Scientist: The target is archaeal translation initiation factor 1A: MKIRIPKEGEILGEVIGMMGGSRVQVKCSDGKERLCRIPGNIRRFIWVREGDVVVVEPWEIDGDRKGDVKWRYTKVQADWLRRKGYYKD

The starting minibinder is: SEVGKLLEELEKLVQRLAEMIKNGEEDEAALDNVFEQINNVMYKLADLMPGKYLTEYEIDDIQIALQASKDMRSFLKNAQQVLAFMQQAVANQ

All structures and outcomes here are computed predictions, not experimental measurements.

Were the binder to carry L31I, how would it fare relative to the starting design?

Colleague: Likely better, so this design becomes the running best. In the binder's helix 2, leucine and isoleucine both rest against target R44. Elsewhere, binder Y43 gains contact with target V48, and binder E56 with target V76. Branching closer to the backbone may subtly adjust how the helices sit.

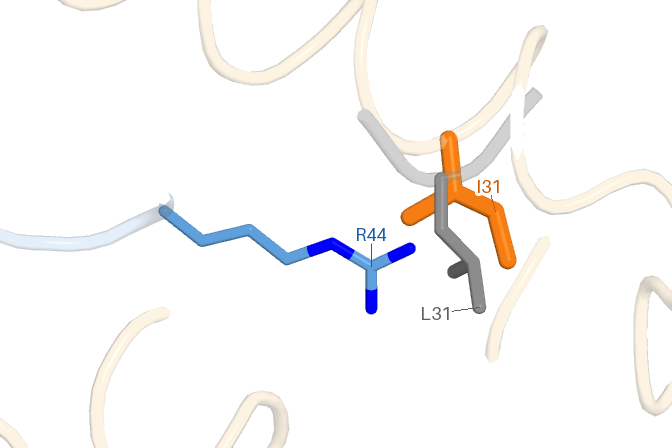
L31I beside target R44, with the old side chain gray, the new one orange and target residues blue. Dashes in these pictures mark polar contacts in a single prediction; the text counts only contacts that most of the models share.

Scientist: Does the N39E design bind more tightly or more loosely than the running best?

Colleague: More loosely, by prediction. Binder N39, in helix 2, lies against target W47. Glutamate keeps that contact and forms a salt bridge with target R49, while binder M42 and L66 also reach W47. However, binder D47 loses its salt bridge to R49, as does binder E56 to target K75. The new charge may simply compete for a partner already engaged.

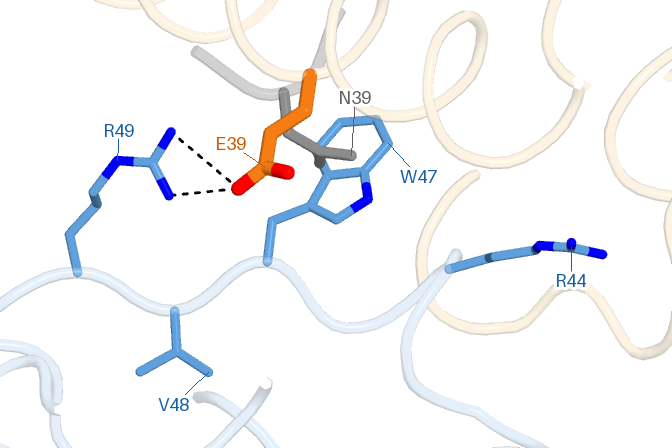
N39E with target R44, W47, V48 and R49.

Scientist: Is N39K, with the opposite charge, predicted to be the better binder?

Colleague: No, it is predicted to be worse than the running best. Lysine still touches target W47, and binder M42 and L66 again join it. Nothing is lost, so the contacts do not explain the decline.

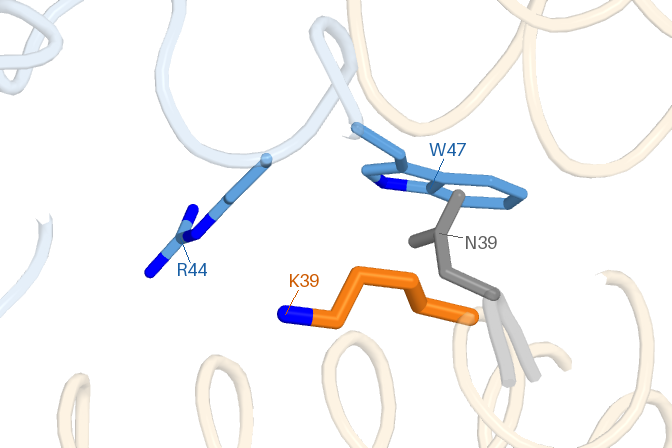
N39K with target R44 and W47.

Scientist: Is the interaction likely to be reinforced by Y43F?

Colleague: No, it is likely left as is, and tyrosine stays. From helix 2, binder Y43 hydrogen-bonds to target D52 and the backbone of target W47 and R49. Phenylalanine lacks the hydroxyl and gives up those bonds, but still nestles against target W47, V48 and R49. Binder E56 also leaves target V76, and binder Q67 loses a hydrogen bond to target R72. The ring may supply most of the benefit, since interface hydrogen bonds often just replace bonds to water.

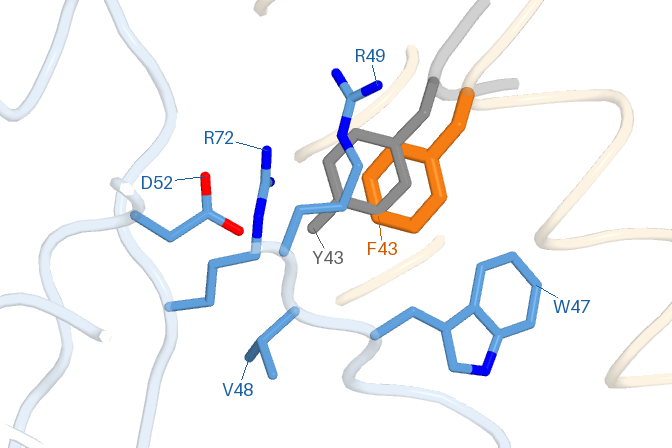
Y43F with target W47, V48, R49, D52 and R72.

Scientist: How would a binder carrying N39R fare against the running best?

Colleague: Likely worse, so N39 stays. Arginine keeps the contact with target W47 and binder M42 gains one, but binder E56 slips off target V76, and binder Q67 no longer packs against target R72. Glutamate, lysine and arginine are all longer than asparagine and charged, which suggests that a compact, neutral side chain suits this spot beside the tryptophan.

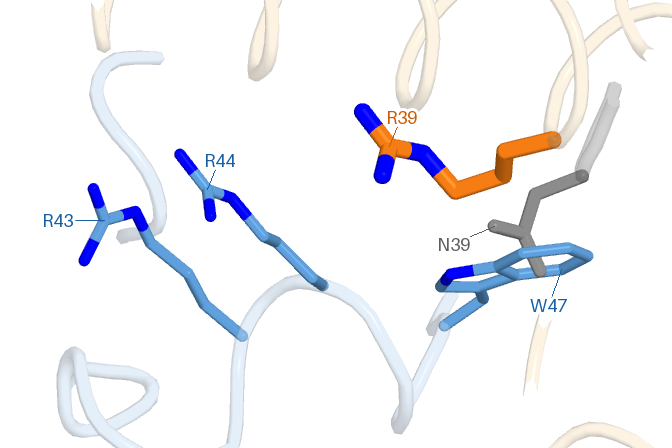
N39R with target R43, R44 and W47.

Scientist: Would F35Y make binding tighter or looser?

Colleague: Looser, according to the prediction. Binder F35, in helix 2, presses against target R44 and F45, and tyrosine does the same. Binder Y43 gains a hydrogen bond to target R72, while binder E56 loses target V76. The added hydroxyl finds no hydrogen-bond partner on the target, so it may be costly to bury.

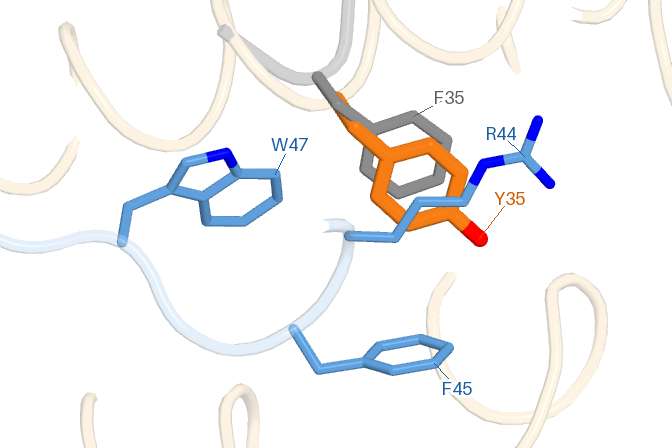
F35Y with target R44, F45 and W47.

Scientist: Is the F35N design predicted to beat the running best?

Colleague: No, it is predicted to be worse, and F35 is kept. Asparagine touches target R44 and hydrogen-bonds to its backbone, but lets go of target F45. Binder M72 moves against both, and binder I64 meets target T74, while binder Q63 loses T74 and binder E56 loses target V76. Together with the tyrosine result, this suggests that position 35 needs a large, wholly nonpolar side chain.

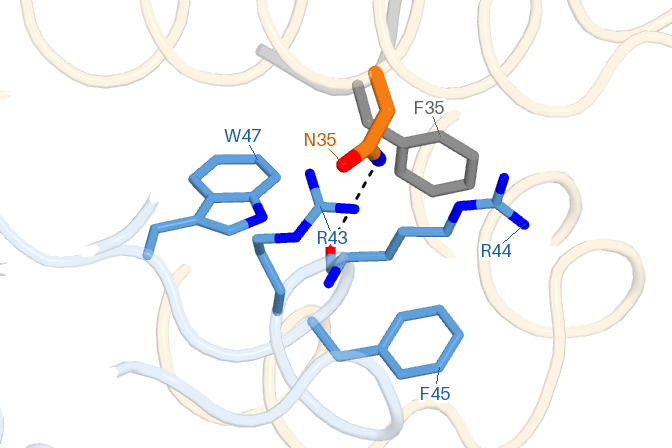
F35N with target R43, R44, F45 and W47.

Scientist: Is E28A likely to strengthen the interaction?

Colleague: No, it is likely to undermine it severely. Binder E28, in helix 2, holds target R44 through a salt bridge and a backbone hydrogen bond. With alanine, the binder cannot be placed reliably on the target, so there are no new contacts to trust. The charge pair plausibly anchors this end of the helix.

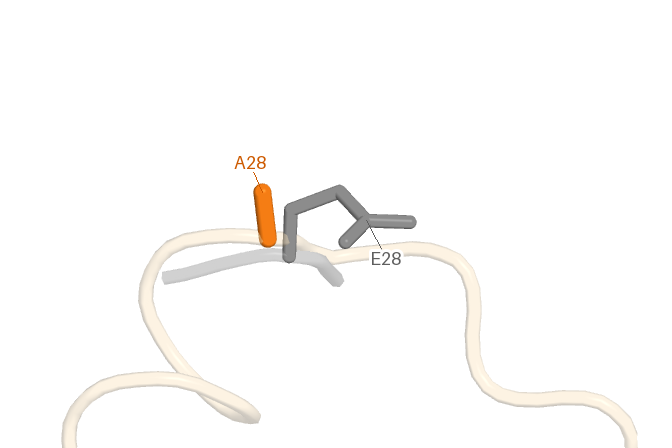
E28A, with the old binder laid onto the new pose and no target residue near enough to draw.

Scientist: If the binder carried S69K, how would it compare?

Colleague: Likely far worse than the running best. Binder S69 sits in a loop and only grazes target F45. The lysine design has no dependable bound arrangement, so the cause is uncertain. A long, positive side chain might crowd the loop or be repelled by this arginine-rich stretch of the target.

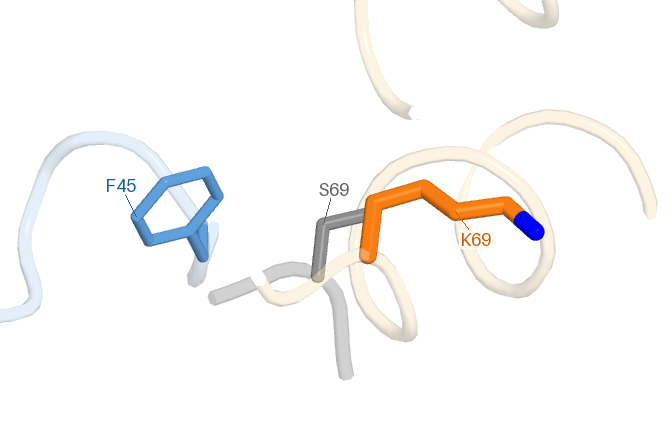
S69K beside target F45.

Scientist: Does the Q63S design hold the target more tightly or more loosely?

Colleague: It is expected to hold more loosely. Binder Q63, in helix 3, leans on target T74, whereas serine hydrogen-bonds to target R72 instead. Binder Y43 also parts from target V48, binder Y57 from target V76, and binder E56 from its salt bridge with target K75. The new bond apparently does not repay those losses.

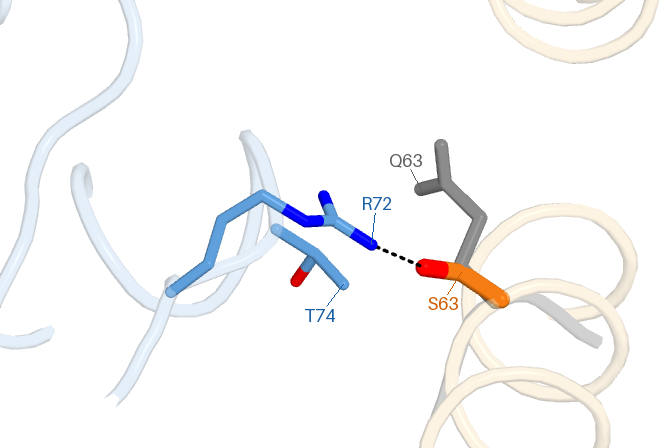
Q63S with target R72 and T74.

Scientist: Is E36F predicted to give the better binder?

Colleague: No, it is predicted to be comparable, so it is not carried forward. Binder E36, in helix 2, touches target W47, while phenylalanine makes no lasting contact with the target. The original contact probably contributes little, and an aromatic ring placed near a tryptophan does not necessarily stack on it.

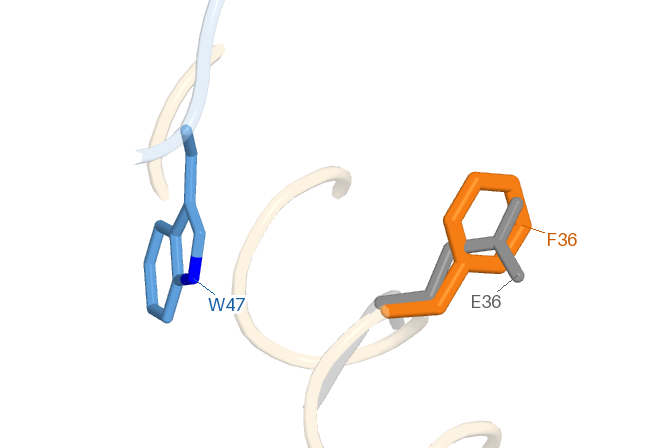
E36F beside target W47.

Scientist: Is Q63W likely to reinforce the interaction?

Colleague: No, it is likely to weaken it greatly. Tryptophan lies against target R72 and abandons glutamine's contact with target T74. Binder E56 loses its salt bridge to target K75, and binder E28 its backbone hydrogen bond to target R44. Losses on both helices suggest that the bulky ring shifts the binder's seating.

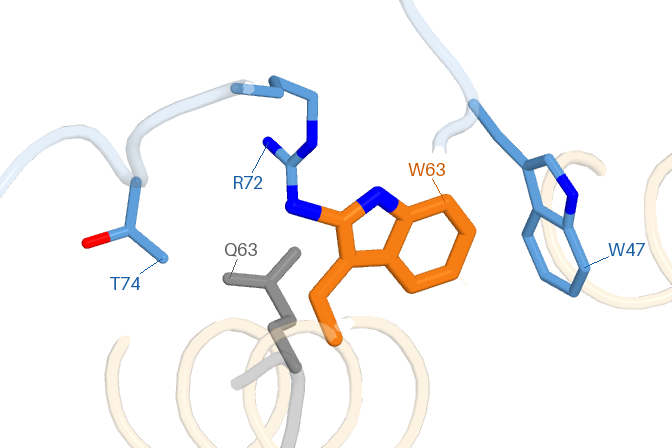
Q63W with target W47, R72 and T74.

Scientist: Were the binder to carry D60S, how would it fare?

Colleague: Likely far better, making L31I+D60S the running best. In helix 3, serine does what aspartate does, hydrogen-bonding to target T74 and fitting against T74 and V76. Binder I64 now also reaches T74, though binder E56 leaves V76. These modest changes do not fully explain so large a gain. Possibly serine keeps the bond without the cost of stripping water from a carboxylate beside the nonpolar valine.

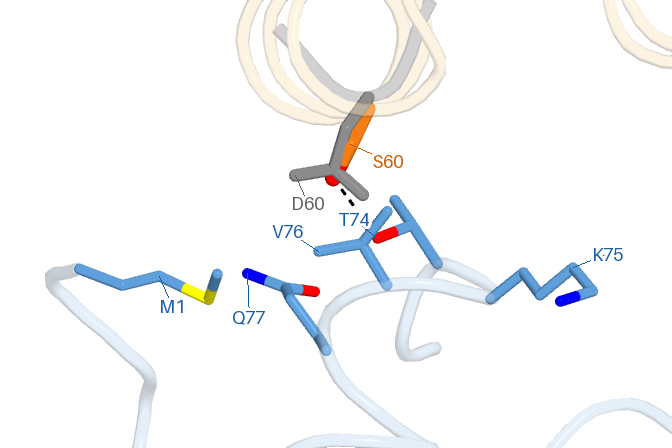
D60S with target M1, T74, K75, V76 and Q77.

Scientist: On this new running best, does Y43F tighten or loosen binding?

Colleague: Neither; it is predicted to bind about as well, and Y43 remains. The ring again stays against target W47, V48 and R49 while the hydrogen bonds to target D52 and the backbone disappear. Binder Q67 again drops a hydrogen bond to target R72. The hydroxyl seems dispensable in both backgrounds.

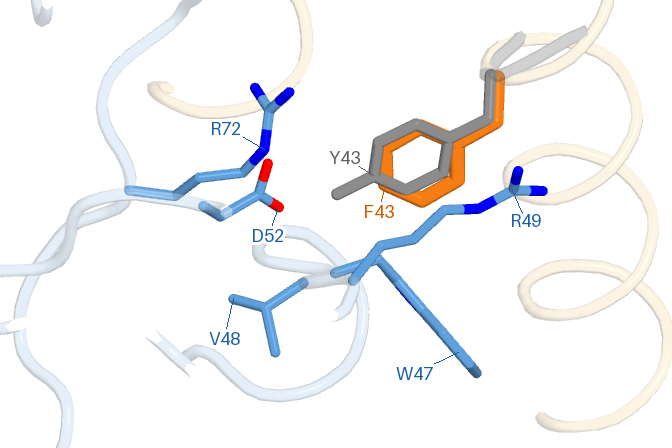
Y43F among target W47, V48, R49, D52 and R72.

Scientist: Is the Q63D design predicted to be the better binder?

Colleague: No, it is predicted to be far worse. Aspartate keeps the contact with target T74 and adds a salt bridge to target R72. But binder Q67 loses a hydrogen bond to R72, and binder Y43 loses both target V48 and its bond to the backbone of target R49. Serine, tryptophan and aspartate all engage R72 and all fare worse, so drawing on that arginine from position 63 may disturb neighboring contacts.

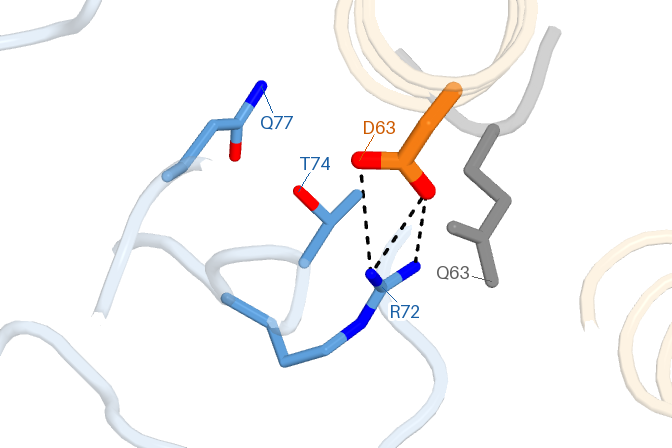
Q63D with target R72, T74 and Q77.

Scientist: Is the interaction likely to be strengthened by Y43W?

Colleague: No, it is likely about unchanged, so the running best stands. Tryptophan rests on target R49 and R72, giving up tyrosine's hydrogen bonds and its contacts with target W47 and V48. Binder I38 and F75 reach W47 as binder E36 leaves it, and binder S69 settles against target F45. The new packing may offset what is lost.

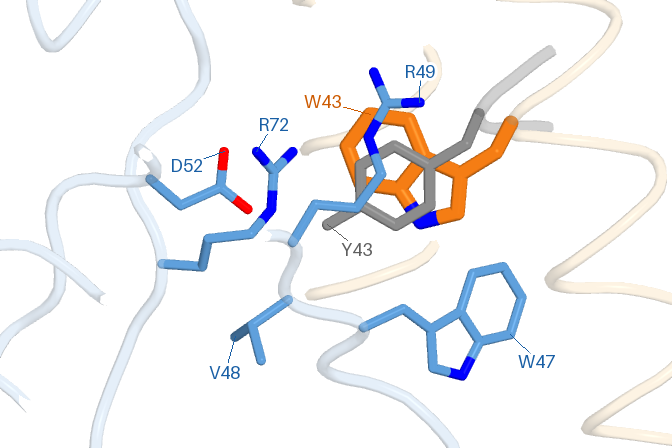
Y43W with target W47, V48, R49, D52 and R72.

Scientist: How would a design with A68E fare relative to the running best?

Colleague: Likely better, and the mutation is carried forward. Binder A68, in helix 3, hardly reaches target W71, whereas the longer glutamate lies against it. The added contact probably helps. A negative charge may also suit this basic face of the target, although no new salt bridge appears.

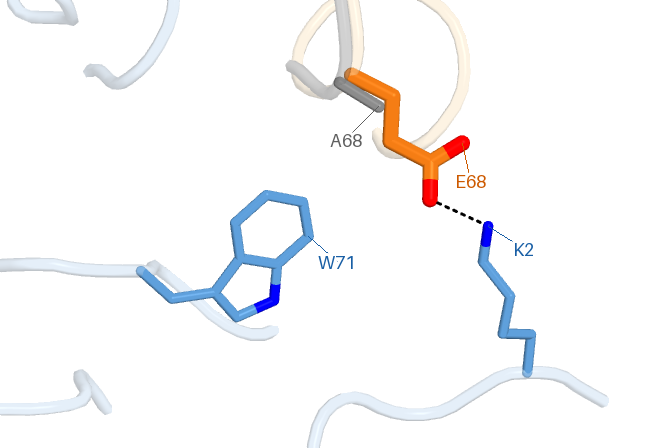
A68E with target K2 and W71.

Scientist: Which design is best overall?

Colleague: L31I+D60S+A68E, which is predicted to bind far better than the starting design and has a confidently modelled interface. Its sequence is: SEVGKLLEELEKLVQRLAEMIKNGEEDEAAIDNVFEQINNVMYKLADLMPGKYLTEYEISDIQIALQESKDMRSFLKNAQQVLAFMQQAVANQ

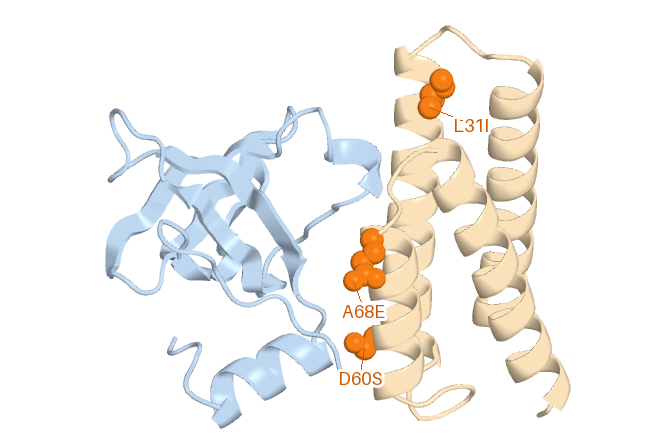
The whole final complex, with the target pale blue, the binder pale orange and the side chains that differ from the start as orange spheres.

Scientist: What does this target want from a binder?

Colleague: Along binder helix 2, the predictions favor acidic side chains facing the target's arginines: E28 with R44, D32 with R43 and R44, and D47 with R49, though only E28 is probed by mutation. They also favor isoleucine at 31 against target R44, phenylalanine at 35 against target R44 and F45, and a compact, neutral asparagine at 39 beside target W47. Position 43 accepts tyrosine, phenylalanine or tryptophan, and 36 seems tolerant.

Along helix 3, they favor a small, uncharged hydrogen-bonding residue at 60 and glutamine at 63, both against target T74, with glutamate at 68 reaching target W71. Binder Q67 spans target I46, W71 and R72 in the modelled interface.

They disfavor alanine at 28, polar groups at 35, long charged side chains at 39, lysine at 69, and replacements at 63 that turn toward target R72. A new salt bridge or hydrogen bond has to be weighed against the contacts lost elsewhere.